# Substitutions in a nanobody against a bacterial lipoyl-binding domain

The binder covered the strand near the N-terminus of a bacterial lipoyl-binding domain-containing protein, along with the surface beside it. This patch was largely aliphatic side chains and prolines, bordered by loops carrying aspartates.

Target sequence: MSSAGQILVVVPDLGDSVTEATLTHWLAAVGTIVESGEAIAEVEAEKVNIEIPVDTRVRIDRHLVAEGDRVIIGAAIAEVTPVD

Starting nanobody (VHH, 125 residues): EVQLLESGGGLVQPGGSLRLSCAASGRISSSYSIGWFRQAPGKGREFVATILLKFGVKYYGDSVKGRFTISRDNSKNTAYLQMNSLRAEDTAVYYCAAAHSRYSIYVSSEYYDYWGQGTQVTVSS

Predicted structure:
């Protein structure tokens, strides 16, 4: 089994019965390396913007959704590969 | 150090249900995810489901989506896998696993650091 596509970054619980958001901006391009805790995307729910970070140092392999797309809580938005 | 212990496996008829438990002890925190994998004889470990403890985000493998439900009880450091509408192909040893993760779903077993010993689920008429 290939390790590519084996780590999915997801939309976190945004609180208070929020069930969906809009992906407003990608902050990290495909192919870039981002550090642990850096945001890779911004979502908007009920006029609040929330940045979505990564857990570890990773390369962005794919964006799974486009800017402007609606996403539900828990949806996978990016595939990443750990580096180092 | 995290230690994991599965329970709840057994023999069940097709269409039946079982509930698996994964009790975690040691230094588990909301920064962990708890996942379930299964391994049928002669096959690799297949991703079943995971839950991110901090946010309660759940993710399911395609073969179990709609039939299995993962949940948690943080007061008891326990994750549960409710398995409904069981089929013969669900027969496997089920393992729980833990990884340090808040925002990511690891669908490959190689990214999980801690493992239980497994519990057998057999679906047979």
């Amino acid at each position: 089994m290939s390790s590519a596509g084996q780590i999915l970054v997801v939309v976190p619980d945004l609180g208070d019965s929020v069930t969906e958001a809009t992906l407003t901006h990608w902050l990290a391009a495909v192919g870039t390396i981002v550090e642990s805790g850096e945001a890779i995307a911004e979502v908007e729910a009920e006029k609040v913007n929330i940045e979505i970070p990564v857990d570890t140092r990773v390369r962005i392999d794919r964006h799974l959704v486009a800017e402007g797309d609606r996403v539900i809580i828990g949806a996978a938005i990016a595939e990443v590969t750990p580096v180092d | 150090e995290v230690q994991l212990l599965e329970s709840g496996g057994g023999l069940v008829q097709p269409g039946g249900s079982l509930r698996l438990s994964c009790a975690a002890s040691g230094r588990i925190s909301s920064s962990y995810s708890i996942g379930w994998f299964r391994q049928a004889p002669g096959k690799g470990r297949e991703f079943v489901a995971t839950i991110l403890l901090k946010f309660g985000v759940k993710y399911y493998g395609d073969s179990v989506k709609g039939r299995f439900t993962i949940s948690r009880d943080n007061s008891k450091n326990t994750a549960y896998l409710q398995m409904n509408s069981l089929r013969a192909e669900d027969t496997a040893v089920y393992y729980c696993a833990a990884a340090h993760s808040r925002y990511s779903i690891y669908v490959s077993s190689e990214y999980y650091d801690y493992w239980g010993q497994g519990t057998q689920v057999t679906v047979s008429s």

Numbering runs sequentially along each chain and follows no antibody scheme. All structures and effects described here were computed, and none was confirmed by experiment.

The binder's CDR3 lay along target residues Gln6 to Val10 and also reached target Asp55. Its CDR2 rested against target Leu8, Pro12, Asp13 and Gly74. Each mutant was made from the best design so far, initially the starting nanobody, and compared with it.

## 1. L52V

Binder Leu52, in CDR2, only grazed target Val10. With L52V, the binder was expected to bind far less tightly, and the mutant was dropped. No reliable binding arrangement emerged. So light a contact did not explain the loss, although leucine may have helped support the binder's own loops.

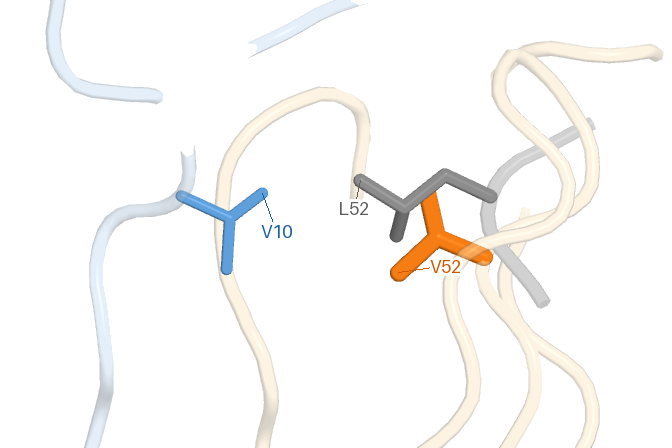
L52V beside target Val10, with the old side chain gray, the new one orange and target residues blue. Dashes in these pictures mark polar contacts in a single prediction; the text goes by what most predictions agree on, which may be fewer bonds.

## 2. I105L

Binder Ile105, in CDR3, made a backbone-to-backbone hydrogen bond with target Leu8. The main point about I105L was that it greatly weakened the predicted interaction, so isoleucine stayed. The complex could not be modelled with confidence. Leucine has the same backbone groups, which suggested that shape mattered: isoleucine branches at the β-carbon and favors the extended conformation used in strand pairing.

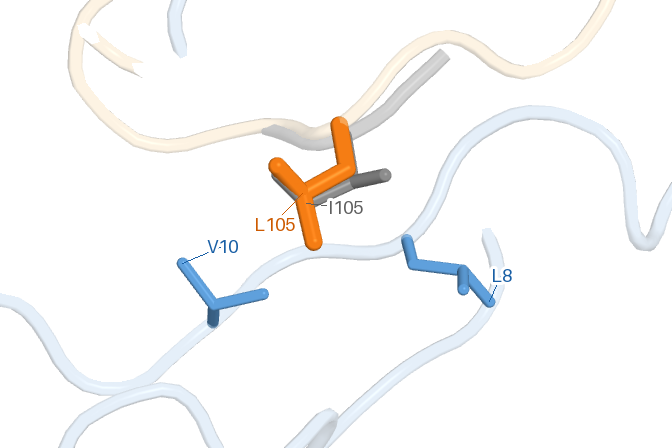
I105L with target Leu8 and Val10.

## 3. L52T

This substitution put a small polar residue where binder Leu52 brushed target Val10. The entry for L52T read much worse predicted binding, and it was discarded. The binder's placement was again uncertain. Threonine and valine are both shorter than leucine and β-branched, so length or shape seemed a likelier cause than polarity alone.

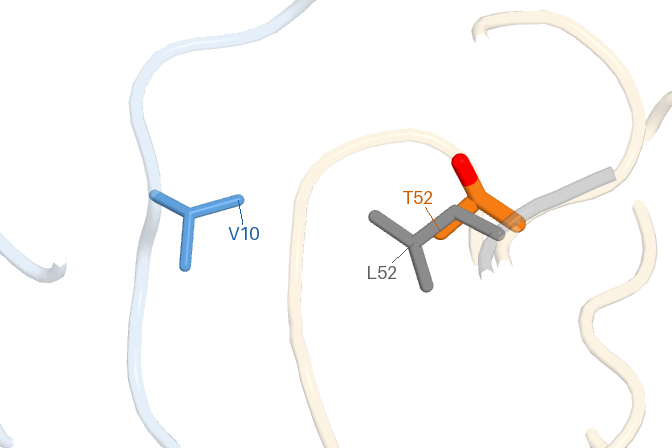
L52T next to target Val10.

## 4. S104Y

Binder Ser104, in CDR3, hydrogen-bonded to target Asp55 through both its backbone and its side chain. With S104Y, predicted binding was far weaker, and serine was retained. No dependable complex was obtained. Serine holds its hydroxyl close to the main chain, letting both engage the same aspartate. Tyrosine's hydroxyl sits beyond a bulky ring and probably could not do this.

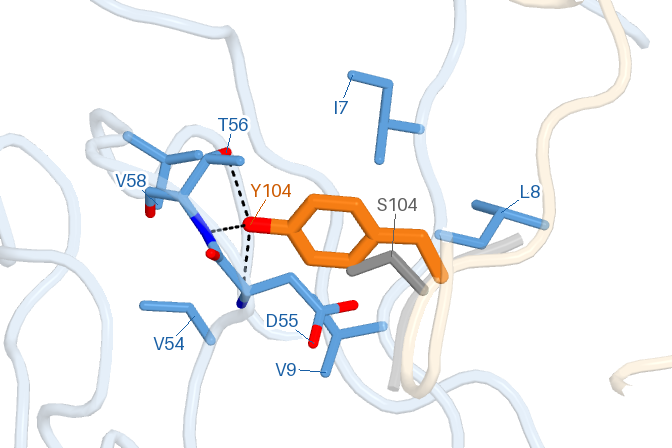
S104Y among target Ile7, Leu8, Val9 and Asp55.

## 5. L52M + Y106G + V107P

In the binder, Leu52 lightly touched target Val10, and Tyr106 rested on target Ile7. Binder Val107 lay against target Gln6 and paired with its backbone. Together, the substitutions sharply weakened the modelled interaction, and none was kept. The mutant had no well-defined position on the target. Glycine removed an aromatic ring and proline a backbone NH, both plausible costs, but the loss could not be assigned to one change.

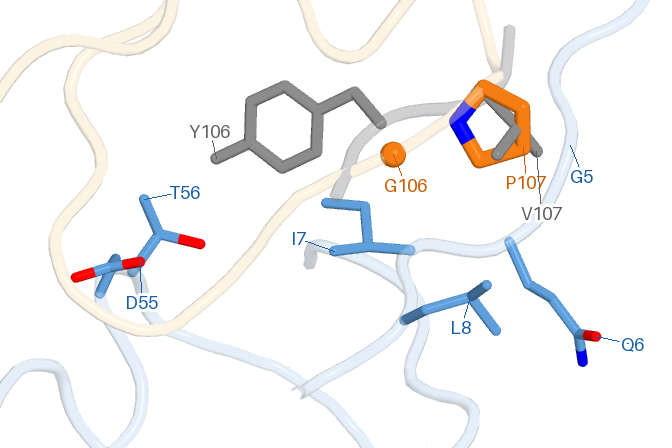
Y106G and V107P near target Gln6, Ile7 and Leu8.

## 6. F55V + Y106T + S108T

Binder Phe55, in CDR2, covered target Pro12 and Asp13, while binder Tyr106 and Ser108 leaned on target Ile7 and Gln6, respectively. This combination was noted as binding much worse in the prediction and was set aside. Its docking was unresolved. Shrinking two aromatic residues probably sacrificed nonpolar contact, though none of the three substitutions was tested alone.

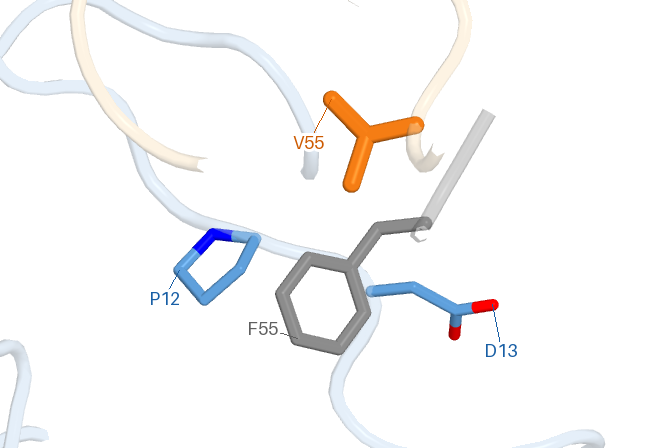
F55V facing target Pro12 and Asp13.

## 7. R102Q

Binder Arg102, in CDR3, used its backbone to hydrogen-bond with target Asp55. With R102Q, the binder was expected to bind more tightly, and this mutant became the best design so far. Gln102 kept the same backbone bond, so the contacts did not account for the gain. Arginine had shown no salt bridge to the aspartate, and its positive charge appeared dispensable.

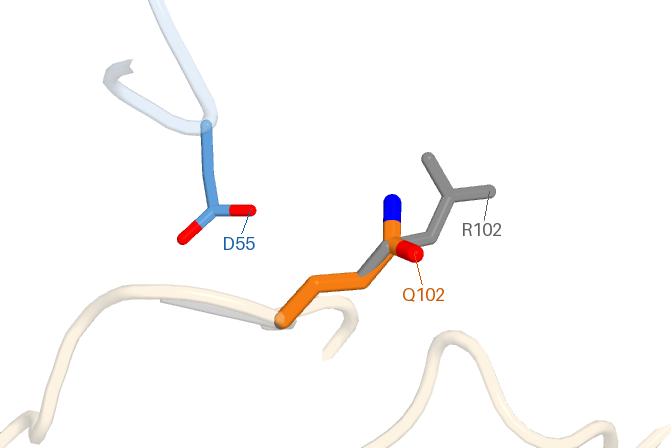
R102Q beside target Asp55.

## 8. Y59V + S101N + I105Q

In the design carrying Gln102, binder Tyr59 sat against target Leu8, and binder Ser101 hydrogen-bonded to target Asp55. Binder Ile105 paired with the Leu8 backbone. The three substitutions severely weakened the predicted interaction and were not carried forward. No trustworthy arrangement was found. Losing isoleucine could have been enough, given I105L, but the other changes may also have contributed.

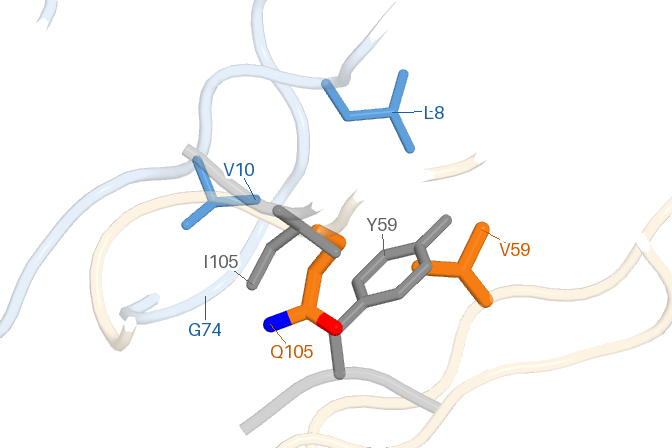
I105Q and Y59V with target Leu8, Val10 and Gly74.

## 9. F55L + Y106R + S108G

Binder Phe55 lay over target Pro12 and Asp13, binder Tyr106 met target Ile7, and binder Ser108 skimmed target Gln6. The entry for this mutant read far worse predicted binding, and it was rejected.

Binder Leu55 still contacted Pro12 but no longer Asp13. Binder Arg106 lost Ile7 and made only glancing contact with target Gln6, Asp55 and Thr56. Binder Gly108 gained a hydrogen bond from its backbone to Gln6. The lost aromatic packing plausibly outweighed that bond, although the effects were not separated.

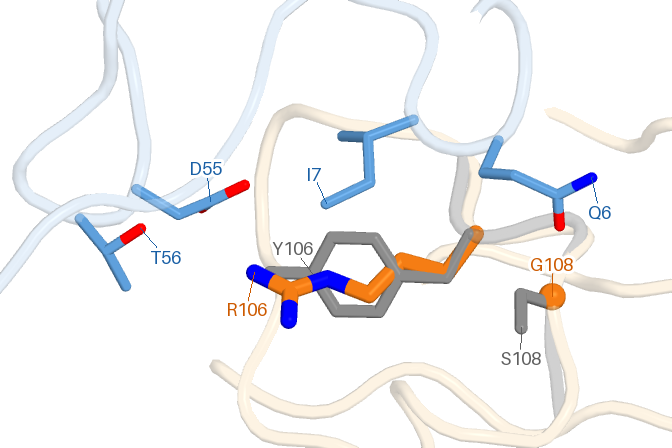
Y106R and S108G near target Gln6, Ile7, Asp55 and Thr56.

## 10. S104R

Arginine replaced binder Ser104, whose backbone and hydroxyl both bonded to target Asp55. With S104R, the binder was expected to bind far less tightly, so serine remained. The mutant could not be placed reliably. Although arginine complements aspartate in charge, it was probably too long for a position so near the target's strand.

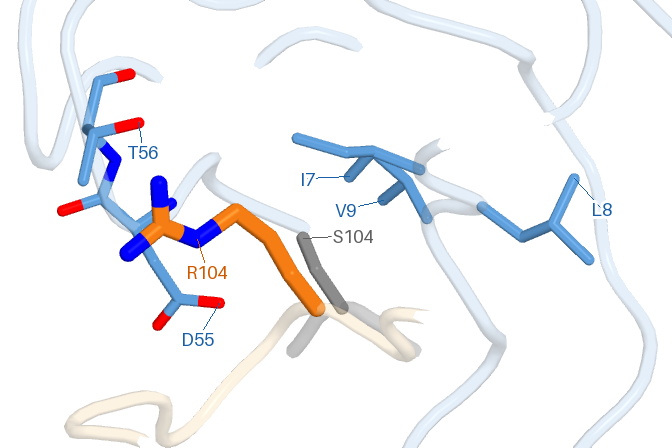
S104R laid onto the earlier design's pose, with target Ile7, Leu8, Val9 and Asp55.

## 11. Y59W + S104F + I105W

Binder Tyr59 and Ile105 met target Leu8, by packing and backbone pairing respectively, and binder Ser104 bonded to target Asp55. These substitutions greatly weakened the computed interaction and were abandoned. No convincing complex formed in the prediction. Crowding by three enlarged side chains was a reasonable explanation, but their individual costs were unknown.

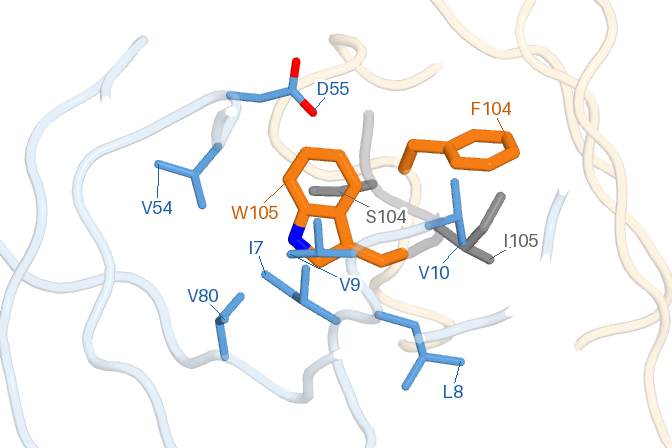
I105W and S104F laid onto the earlier design's pose, with target Ile7 to Val10 and Asp55.

## 12. L52A

This substitution trimmed binder Leu52, at the edge of target Val10, to a methyl group. L52A was marked as much worse for predicted binding, and leucine was kept. The binding geometry remained undetermined. Alanine has no β-branch, so the feature it shared with valine and threonine was shortness. Leucine may have filled space that supported the binding loops.

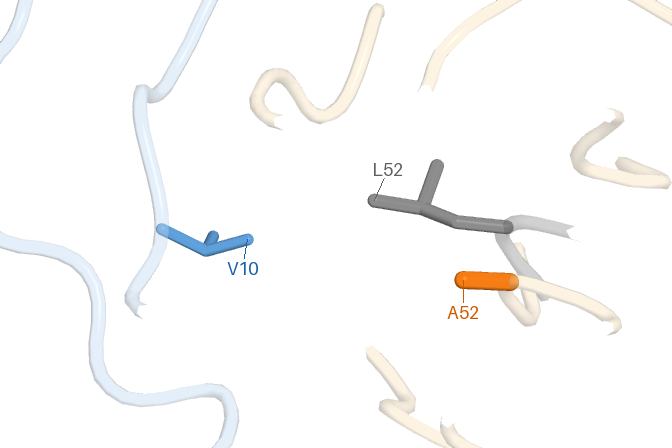
L52A beside target Val10.

## 13. S104N

Asparagine, also a hydrogen-bond donor, replaced binder Ser104 at its contact with target Asp55. With S104N, expected binding was far weaker, and the mutant went no further. It gave no credible placement. Aromatic, charged and now modestly larger polar residues had all fared badly here, suggesting a need for serine's small size, its hydroxyl geometry or both.

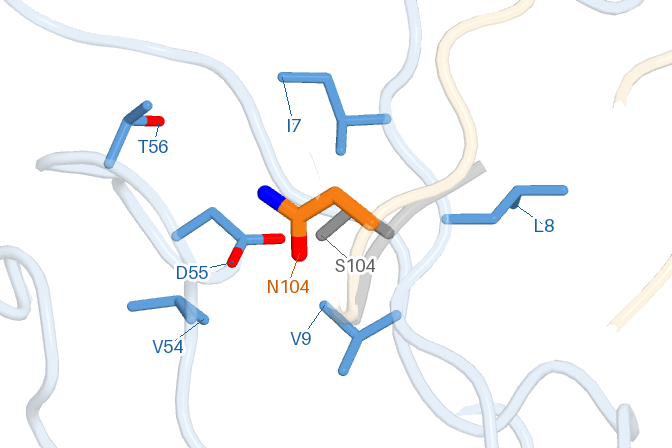
S104N among target Ile7, Leu8, Val9 and Asp55.

## 14. S101A

The side chain of binder Ser101, in CDR3, hydrogen-bonded to target Asp55. S101A strengthened the predicted interaction and joined R102Q in the best design so far. Ala101 only brushed Asp55, so the gain came despite a lost hydrogen bond. The aspartate already had partners in binder residues 102 to 104, and another hydroxyl may not have repaid the cost of shedding its water.

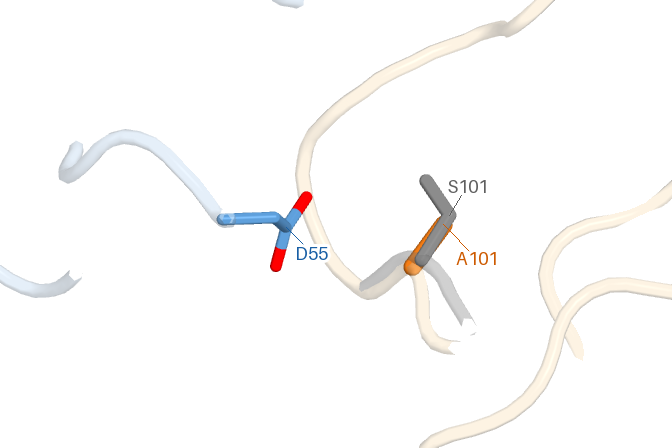
S101A next to target Asp55.

## 15. S33A + I34M + H100R

Binder Ser33 and Ile34, in CDR1, and His100, in CDR3, had no persistent contact with the target. The entry for this mutant read better predicted binding, and all three substitutions were carried forward. The new residues made no lasting target contact either, but binder Ser104 now also packed against target Asp55. An indirect adjustment of CDR3 was possible, with no single substitution identifiable as the cause.

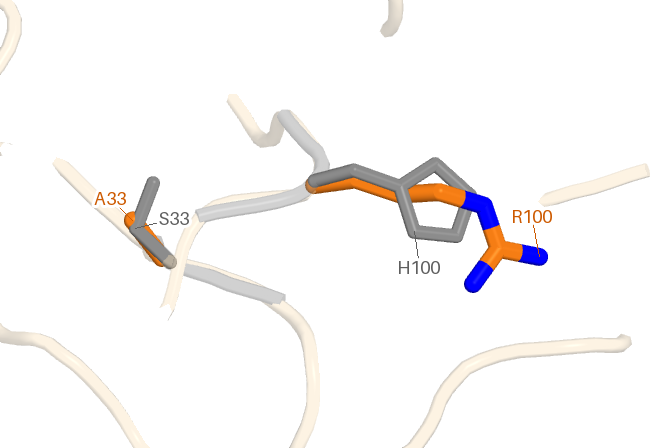
H100R and S33A, with no target residue close enough to be drawn.

## 16. S108G

In the updated design, binder Ser108 only grazed target Gly5. With S108G, the binder was expected to bind about as tightly, and the best design so far was unchanged.

The backbone of binder Gly108 hydrogen-bonded to target Gln6. Binder Val107 regained backbone pairing with Gln6, and binder Tyr111 settled against that residue. However, Tyr111 lost its hydrogen bond and packing with Gly5, and binder Ser104 lost its packing against target Asp55. The gains and losses appeared to cancel.

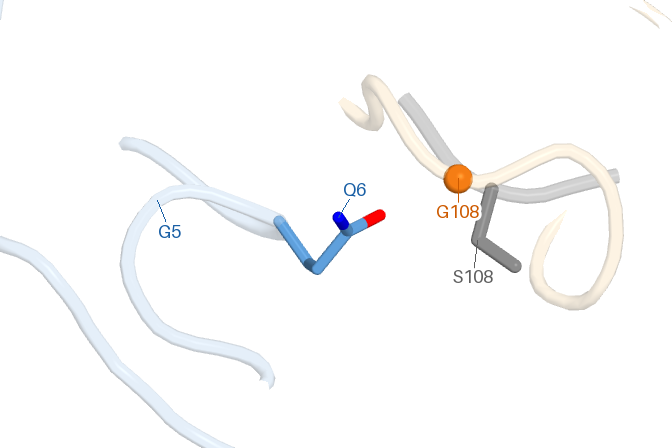
S108G with target Gly5 and Gln6.

## 17. S29D + A99L + S108G

Binder Ser29, in CDR1, and Ala99, in CDR3, had no stable target contact, while binder Ser108 skimmed target Gly5. Together, the substitutions strengthened the modelled interaction, and all were kept.

Binder Asp29 and Leu99 made no sustained target contact, and Gly108 lightly touched target Gly5 and Gln6. Binder Val107 recovered its backbone bond with Gln6, binder Glu110 gained a hydrogen bond to the Gly5 backbone, and binder Ser104 lost its packing against target Asp55. Since S108G alone had made little difference, the gain probably involved one or both other substitutions, perhaps through loop positioning.

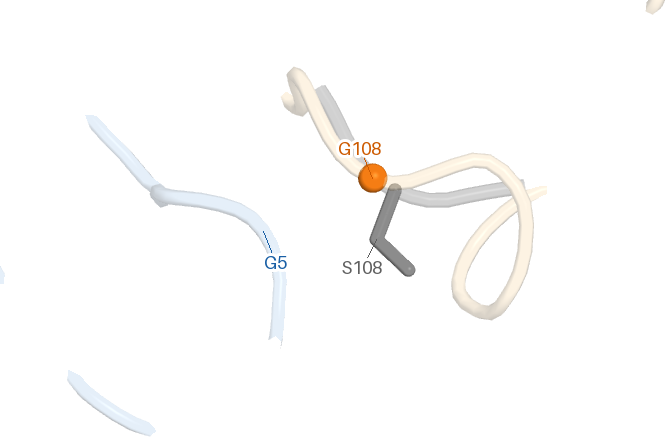
S108G beside target Gly5.

## The final design

Mutant 17 was the best overall, carrying S29D + S33A + I34M + A99L + H100R + S101A + R102Q + S108G. Its predicted binding was far better than that of the starting nanobody, and its interface was modelled with confidence.

Final sequence: EVQLLESGGGLVQPGGSLRLSCAASGRIDSSYAMGWFRQAPGKGREFVATILLKFGVKYYGDSVKGRFTISRDNSKNTAYLQMNSLRAEDTAVYYCAALRAQYSIYVGSEYYDYWGQGTQVTVSS

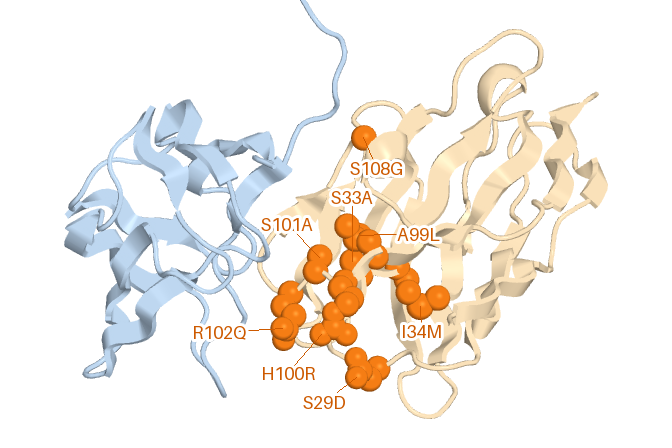
The whole final complex, with the target pale blue, the binder pale orange and side chains that differ from the start shown as orange spheres.

## What the predictions favored for this target

The predictions favored a CDR3 running along the target's strand, with the backbones of binder Tyr103, Ile105 and Val107 paired to target Val10, Leu8 and Gln6. Isoleucine was preferred at binder position 105, even over leucine. Target Asp55 was held by the backbones of binder residues 102 to 104 and the hydroxyl of Ser104, where every larger replacement fared badly. Nearby, alanine was favored over serine at 101, and glutamine over arginine at 102.

Aromatic binder residues covered the nonpolar surface: Phe55 and Tyr103 on target Pro12, Tyr59 on Leu8, and Tyr106 and Tyr111 on Ile7. Mutants replacing Phe55, Tyr59 or Tyr106 all had much weaker predicted binding, though each carried several substitutions. Binder position 52 favored leucine despite its slight contact with the target.

The changes to avoid were shortening Leu52, enlarging Ser104, replacing Ile105 and, less certainly, removing the aromatic rings. The predicted gains came from leaving that core intact and altering side chains at its margins or away from the target.